# Fitting a minibinder to a helical face of a DUF4398 protein

A helical surface that mixes greasy and charged side chains poses a chemical problem: a binder must cover the nonpolar atoms without stripping water from polar groups for which it offers no partner. The site studied here, on a DUF4398 domain-containing protein from Acidobacteriota, set a phenylalanine and a leucine among acidic, basic and amide side chains. All structures and outcomes below were predicted rather than measured, and real binding may differ.

Target sequence: MRRLAISLFLVAVVASTAAARDASVEELKFRLLNAVPQDQPRICMEIAEAQLHNADRLYRDGDIEKARVAVDEIVKYSEQARDSANETKKRLKNVEITVRKIAEKLRDIKRTLAFEDQSSVEQAVQRLEDVRTSLLKRMFSKEKDKKDKDKDKPK

Starting minibinder of 79 residues: QDLSEKEVEKIVKLAKKKLKEIGNVPPSITSAGITIARKQAKSVLKKSKGNGDSKEVRKKLRKIVASIVKSAKEIKKNQ

A model of the two together, with the target as the first chain:
């Protein structure tokens, strides 16, 4: 009886946690569909971070196929956040910082994986570094434009 | 700022009613939809101060509810 009760408790806790995480991503996607443009980069990055947590758990559980799906969504929503931030000229720095942290965590996760599973994560990391490079180039261009405008204005 | 809280709450009640009519919408989505409806209705009424009863304002408010319902149906369809 104690082993059955303990096993039932552990199963309920795991199932509840997994269901709550999935609802969170689903809720964020709903919010994204209804978001004003200035909020879209933030919500995209919230989705990417939620899927990073999911990917970490799924790899540890040995569910490689679902982990790959979560990693694909990390990249998709990071790229969408970049595009939305570029379009609105808002949150460029915030998106860049968050993508950097996600890429660092994915590198940590990659190092824990079997060799045959590392390639898909490395490809995701490369796409995230491309997102960072694009954002950094945009921020340097924005900083240069602001500096030139300050030169033209009287002090 | 003069916000019409009564008009905002009318839109919120309509969104809640329409989300309930869909059926089997997760509670987290219904709660998020209500929050979105309130925020967007406040924004529309703030921007239209002085024109609150106009046909254009009523159209914008109905579009808020329609968009929320459409998005909830899309999320439910993908479950």
């Amino acid at each position: 009886m104690r082993r059955l009760a303990i096993s039932l408790f552990l199963v309920a806790v795991v199932a509840s946690t997994a269901a709550a995480r999935d609802a969170s991503v689903e809720e964020l996607k709903f919010r994204l569909l209804n978001a004003v443009p200035q909020d879209q980069p933030r919500i995209c990055m919230e989705i990417a971070e939620a899927q990073l947590h999911n990917a970490d758990r799924l790899y540890r559980d040995g569910d490689i196929e679902k982990a790959r799906v979560a990693v694909d969504e990390i990249v998709k929503y990071s790229e969408q956040a970049r595009d939305s931030a570029n379009e609105t000229k808002k949150r460029l720095k915030n998106v860049e910082i968050t993508v950097r942290k996600i890429a660092e965590k994915l590198r940590d996760i990659k190092r824990t994986l079997a060799f045959e599973d590392q390639s898909s994560v490395e490809q995701a990391v490369q796409r995230l570094e491309d997102v960072r490079t694009s954002l950094l180039k945009r921020m340097f261009s924005k900083e240069k434009d602001k500096k030139d405008k300050d030169k033209d204005k009287p002090k | 700022q003069d916000l019409s809280e009564k008009e905002v709450e009318k839109i919120v009640k309509l969104a809640k009613k329409k989300l309930k009519e869909i059926g089997n919408v997760p509670p987290s989505i219904t709660s998020a939809g209500i929050t979105i409806a309130r925020k967007q209705a406040k924004s529309v009424l703030k921007k239209s101060k002085g024109n609150g009863d106009s046909k254009e304002v009523r159209k914008k408010l109905r579009k808020i509810v329609a968009s929320i319902v459409k998005s909830a149906k899309e999320i439910k369809k993908n479950q």

The binder met the target mainly through its second and third helices. Its Ile29, Ala32, Ile36, Ser71 and Ile75 surrounded target Phe30, while its Gln40, Ser67 and Ser71 hydrogen-bonded to target Asn34. At the margins, binder Lys39 formed a salt bridge with target Asp39, and binder Gln79 hydrogen-bonded to target Glu26. Below, residues belong to the binder unless assigned to the target.

## The helices around target Phe30

The first variant, alanine 72 to serine in the third helix, underperformed the starting design in silico. Both side chains only grazed target Phe30, so the contacts did not explain the loss, although a hydroxyl may be a poorer neighbour for an aromatic ring than a methyl group.

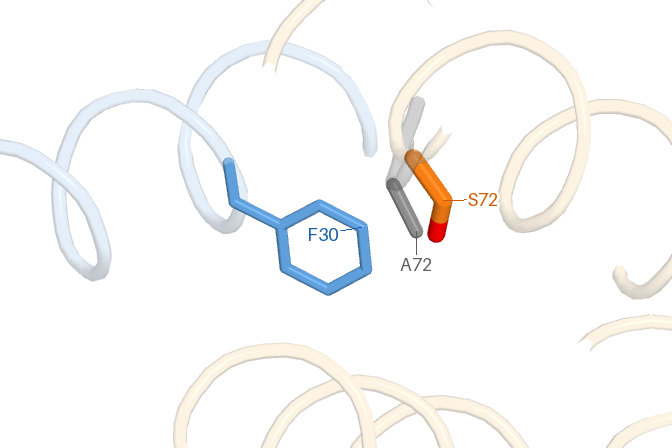
Alanine 72 to serine beside target Phe30, with the old side chain in gray, the new one in orange and the target in blue. Throughout, dashed lines are the polar contacts of just the one model drawn; the discussion ignores those that don't recur across predictions.

Combining isoleucine 29 to phenylalanine, isoleucine 68 to leucine and glutamate 74 to glutamine was expected to give a far weaker binder. Ile29 had rested against target Glu26, Glu27 and Phe30, whereas the other two made only marginal contact. The variant could not be placed reliably on the target. Crowding by the new ring was plausible, but the mutations were not separated.

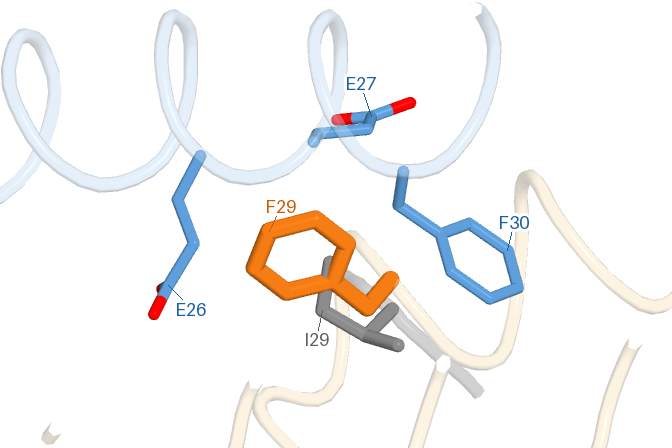
Isoleucine 29 to phenylalanine, overlaid on the earlier pose, with target Glu26, Glu27 and Phe30.

Glycine 33 to leucine, in the second helix, underperformed severely in silico. The glycine had lain just within reach of target Phe30, and with leucine no dependable binding geometry emerged. The absence of a side chain here probably left room for the target's ring.

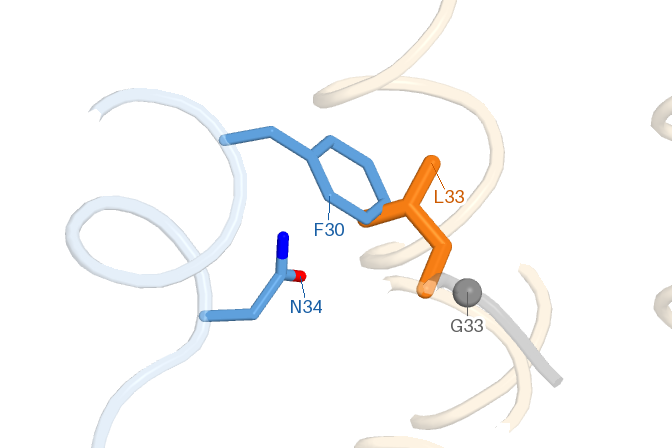
Glycine 33 to leucine, overlaid on the earlier pose, with target Phe30 and Asn34.

A variant carrying isoleucine 36 to tryptophan, glutamine 40 to asparagine and serine 71 to glutamine was expected to bind much more weakly. Ile36 had covered target Phe30, Arg31 and Asn34, and Gln40 had reached the backbone of that asparagine. Ser71 had also bonded to it while fitting against target Phe30 and Leu33. Enlarging two closely fitted residues and shortening a third could each have contributed, but the resulting complex was too uncertain to tell.

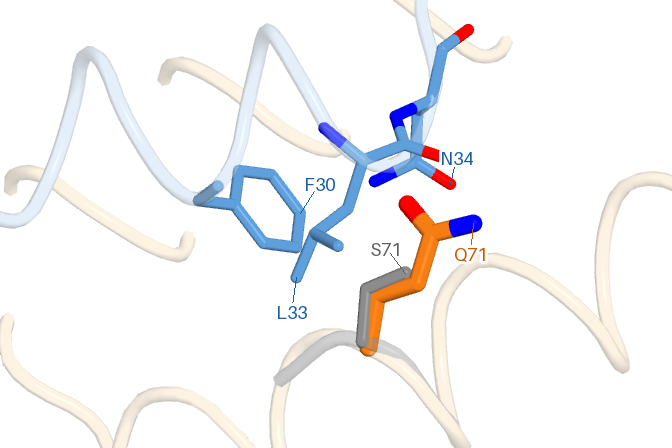
Serine 71 to glutamine, overlaid on the earlier pose, with target Phe30, Leu33 and Asn34.

Serine 28 to histidine, alanine 32 to asparagine and lysine 39 to asparagine, all in the second helix, together underperformed by a wide margin in silico. No trustworthy arrangement was found. Ala32 had sat snugly against target Glu27 and Phe30, where a larger, polar amide might not fit, and a neutral residue 39 could not keep the salt bridge to target Asp39. Ser28 had merely brushed target Glu27.

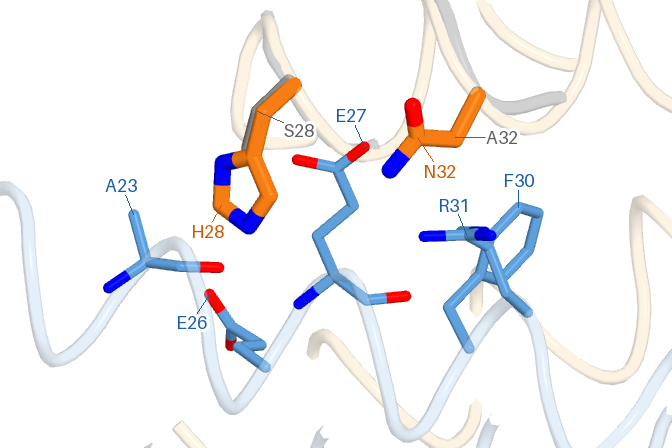
Alanine 32 to asparagine and serine 28 to histidine, overlaid on the earlier pose, with target Ala23, Glu26, Glu27, Phe30 and Arg31.

## The C terminus and the third helix

Glutamine 79 to asparagine, at the end of the chain, performed on a par with the starting design in silico and was not kept. The shorter amide still lay against target Glu26 and hydrogen-bonded to it, suggesting that the terminus could absorb a small change in reach.

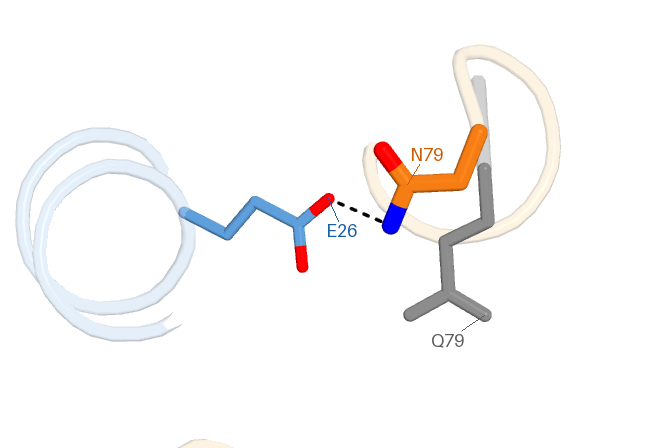
Glutamine 79 to asparagine beside target Glu26.

With serine 28 to glutamate, serine 71 to leucine and glutamate 74 to alanine, the design was expected to be a far weaker binder. Its position on the target was unresolved. Leucine added bulk and removed the hydroxyl available to target Asn34, while the new Glu28 may have been repelled by target Glu27. Glu74 had made only glancing contact with target Leu33.

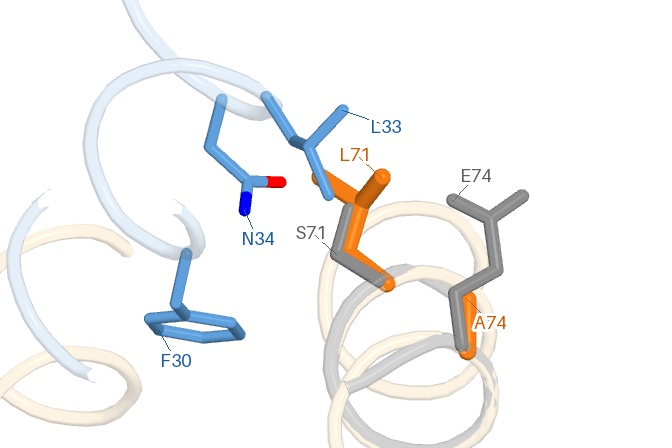
Serine 71 to leucine and glutamate 74 to alanine, overlaid on the earlier pose, with target Phe30, Leu33 and Asn34.

Serine 67 to asparagine outperformed the starting design in silico and became the best design so far. The serine's hydrogen bond to target Asn34 gave way to a faint contact, but neighbouring Ile68 now settled against target Phe30. Better cover of the ring may have outweighed the lost bond.

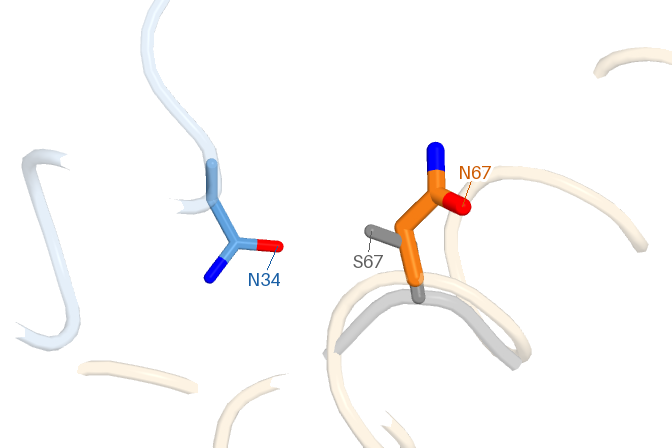
Serine 67 to asparagine beside target Asn34.

## The interface isoleucines and position 67

On this Asn67 background, isoleucine 29 to threonine underperformed heavily in silico. The isoleucine had spanned target Glu26, Glu27 and Phe30, and no credible complex was obtained without it. Threonine keeps the branched shape but is smaller and polar, so the position appeared to depend on hydrocarbon surface.

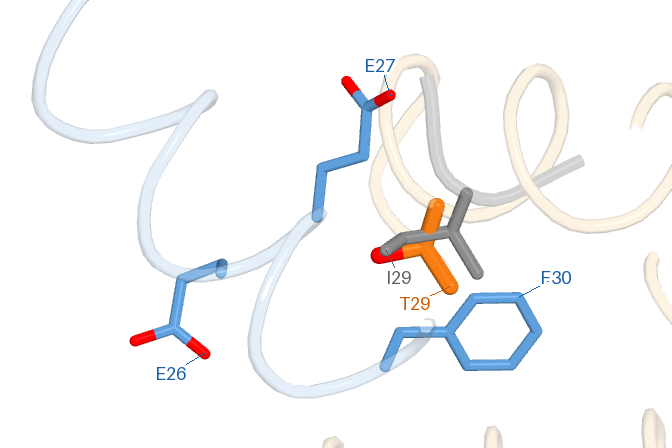
Isoleucine 29 to threonine with target Glu26, Glu27 and Phe30.

Isoleucine 36 to lysine was likewise expected to yield a much weaker binder. The model gave no reliable placement, but the mutation put a flexible, charged chain where isoleucine had met target Phe30, Arg31 and Asn34. Poorer nonpolar contact and repulsion from the arginine were both likely costs.

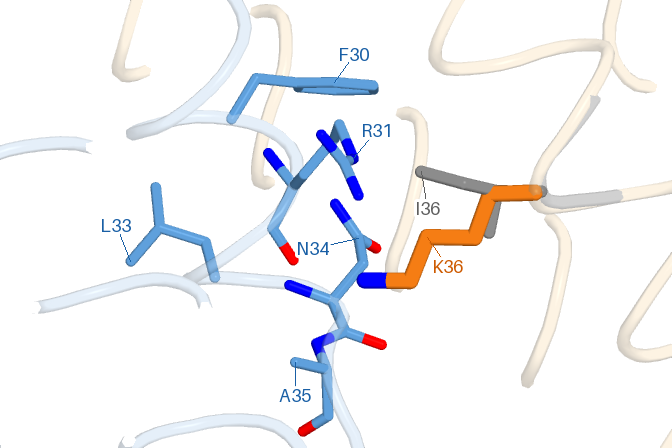
Isoleucine 36 to lysine, overlaid on the earlier pose, with target Phe30, Arg31, Leu33, Asn34 and Ala35.

Changing asparagine 67 to alanine produced a variant that underperformed the best design so far in silico. Either residue only skimmed target Asn34. Asparagine was thus favoured over both serine and alanine, for reasons that its direct contacts did not reveal.

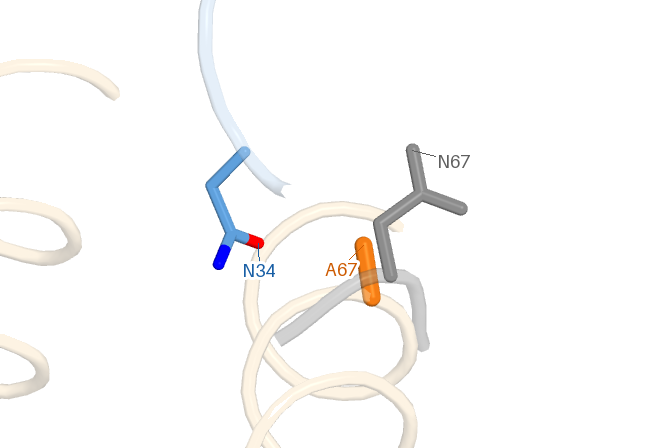
Asparagine 67 to alanine beside target Asn34.

The next variant joined proline 26 to serine, asparagine 67 to threonine and isoleucine 75 to phenylalanine, and was expected to bind far more weakly. Its docking was uncertain. Ile75 had fitted against target Lys29, Phe30 and Leu33, where a rigid ring might have been too large. However, the variant also gave up the favoured Asn67 and a loop proline near target Glu26.

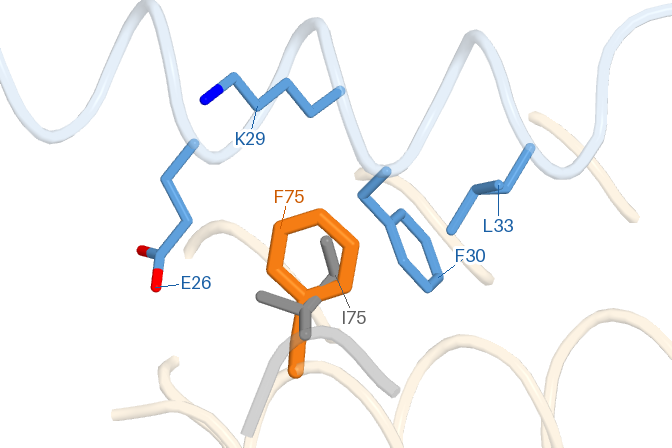
Isoleucine 75 to phenylalanine with target Glu26, Lys29, Phe30 and Leu33.

Serine 28 to lysine, isoleucine 29 to threonine and the reversal of asparagine 67 to serine together underperformed greatly in silico. Again no binding mode could be trusted. Threonine 29 had already caused a large loss alone, and serine was the poorer residue at 67, so little could be learned about placing lysine near target Glu27.

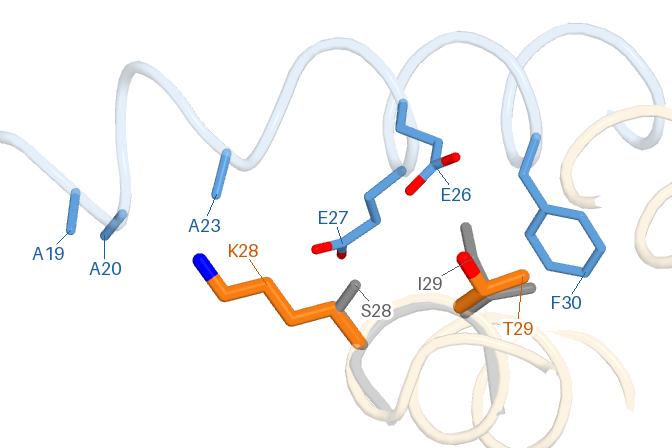
Isoleucine 29 to threonine and serine 28 to lysine, overlaid on the earlier pose, with target Ala19, Ala20, Ala23, Glu26, Glu27 and Phe30.

Proline 26 to threonine, isoleucine 29 to leucine and glutamine 40 to methionine were expected to make a weaker binder. Leu29 stayed against target Glu26 and Phe30 and gained a backbone hydrogen bond to the former, but left target Glu27. Met40 lay against target Asn34 without the glutamine's hydrogen bond, and residue 26 remained peripheral. The second helix seemed to shift: Ser28 and Ala32 engaged target Glu26 and Thr35 met target Glu27, while Ile36 parted from target Asn34. The new contacts apparently did not repay those lost.

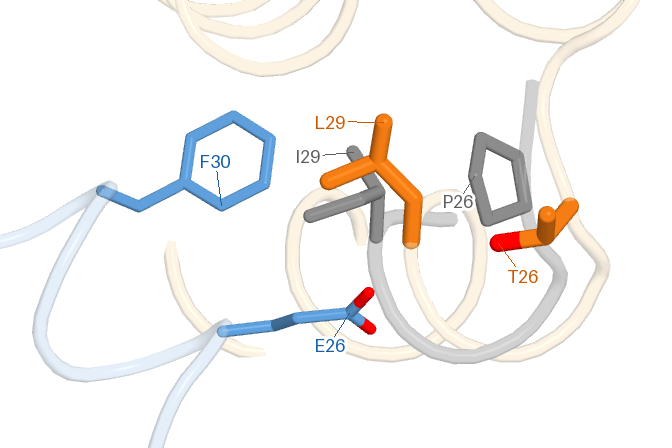
Isoleucine 29 to leucine and proline 26 to threonine with target Glu26 and Phe30, the old binder overlaid on the new pose.

## Between the target's glutamates and its nonpolar patch

A variant with serine 28 to asparagine, lysine 42 to arginine and alanine 72 to tryptophan outperformed the best design so far in silico, and all three mutations were carried forward. Where alanine had scarcely reached target Phe30, the indole lay against both that ring and target Glu26. Asn28 turned a slight contact with target Glu27 into a hydrogen bond, and residue 42 had no persistent target partner before or after. Filling spare room and adding a bond were both reasonable sources of the gain, though neither was tested alone.

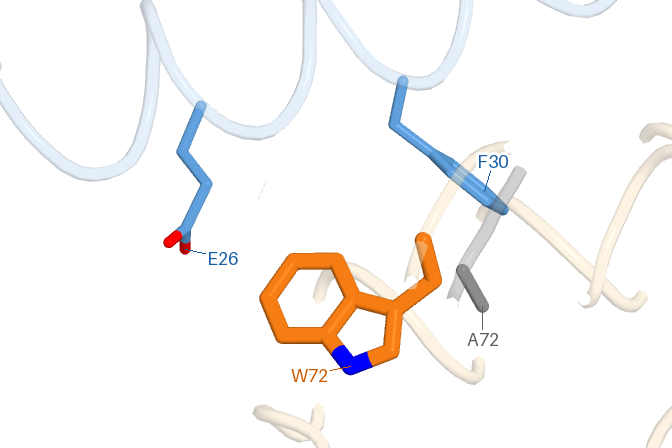
Alanine 72 to tryptophan with target Glu26 and Phe30.

From that design, asparagine 28 to tyrosine, glutamine 40 to leucine and tryptophan 72 to histidine were expected to give a far weaker binder. Tyr28 bonded to target Glu26 instead of Glu27 and leaned on target Ala23 and Glu26. Leu40 lost the backbone bond to target Asn34, and the smaller His72 retained only target Phe30. Ile75 gained contact with target Glu26, but Ile29 lost target Glu27. Loosening at both ends of the site may have explained the size of the drop.

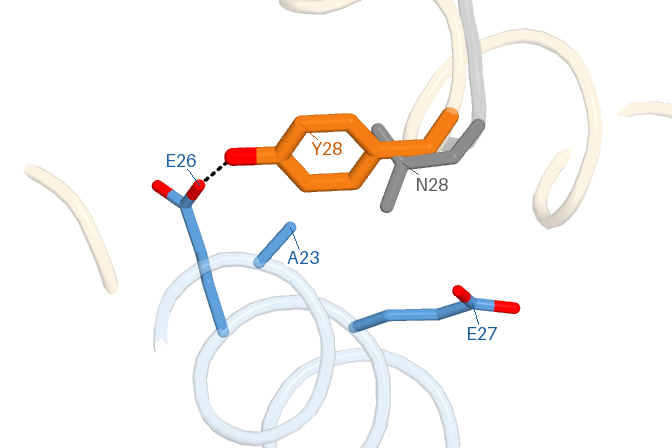
Asparagine 28 to tyrosine with target Ala23, Glu26 and Glu27.

Isoleucine 68 to tyrosine, in the third helix, underperformed sharply in silico. Both residues sat against target Phe30, so the contacts offered no explanation. The larger phenol may have been hard to accommodate one turn from Trp72.

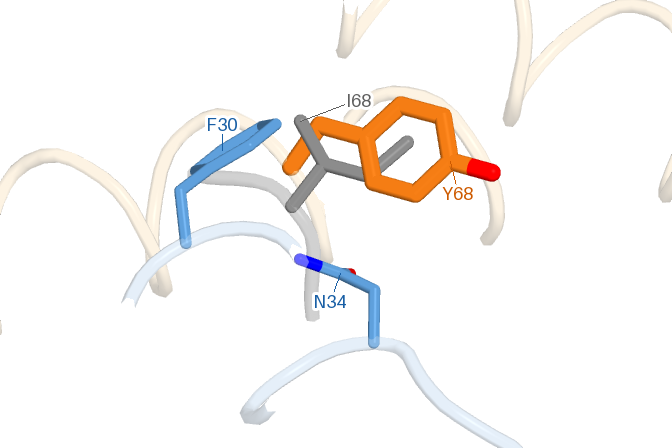
Isoleucine 68 to tyrosine with target Phe30 and Asn34.

Isoleucine 29 to leucine, asparagine 67 to glutamine and glutamate 74 to phenylalanine together underperformed the best design so far in silico. Leu29 kept the isoleucine's partners, Gln67 stayed at the fringe of target Leu33 and Asn34, and Phe74 made firmer contact with that leucine. Target Glu26 gained Ile75 as a neighbour but lost Trp72, a change that may have offset the added nonpolar contact.

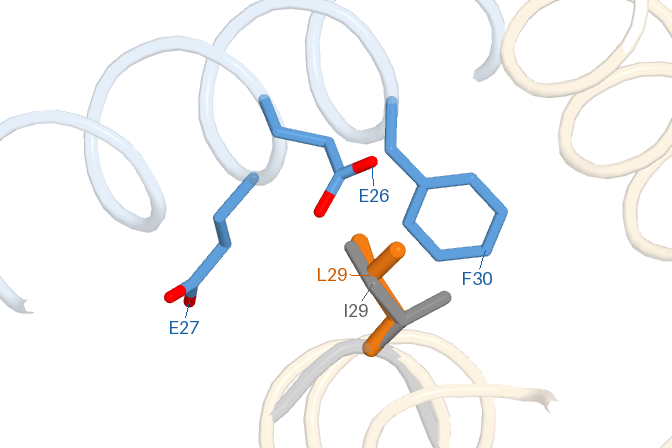
Isoleucine 29 to leucine with target Glu26, Glu27 and Phe30.

## The interface as a whole

The best design overall carried serine 28 to asparagine, lysine 42 to arginine, serine 67 to asparagine and alanine 72 to tryptophan. It was expected to be a much stronger binder than the starting design, and its interface was predicted with confidence.

Final sequence: QDLSEKEVEKIVKLAKKKLKEIGNVPPNITSAGITIARKQARSVLKKSKGNGDSKEVRKKLRKIVANIVKSWKEIKKNQ

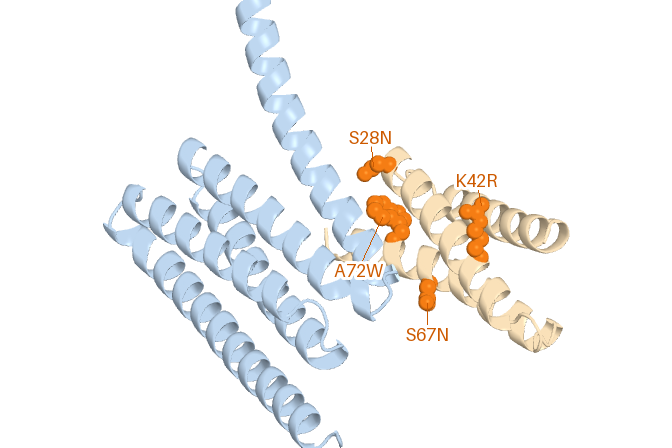
The final complex, with the target in pale blue, the binder in pale orange and the side chains that differ from the start as orange spheres.

The predictions favoured a close, largely nonpolar enclosure of target Phe30: isoleucines at 29, 36, 68 and 75, small residues at 32, 33 and 71, and tryptophan at 72. Around it they favoured neutral hydrogen-bonding side chains, with Asn28 for target Glu27, glutamine or asparagine at 79 for target Glu26, and Gln40 and Ser71 for target Asn34. Asparagine was preferred at 67 despite little direct contact, and the initial salt bridge from Lys39 was not among the final contacts.

Single mutations argued against polarity at 29, positive charge at 36, a small hydroxyl side chain at 72 and added bulk at 33 or 68. Combined mutations warned, less conclusively, against enlarging 32, 71 or 75 and against replacing Gln40. Among the positions surrounding the target's ring, only 72 took a larger side chain in a variant predicted to bind more strongly.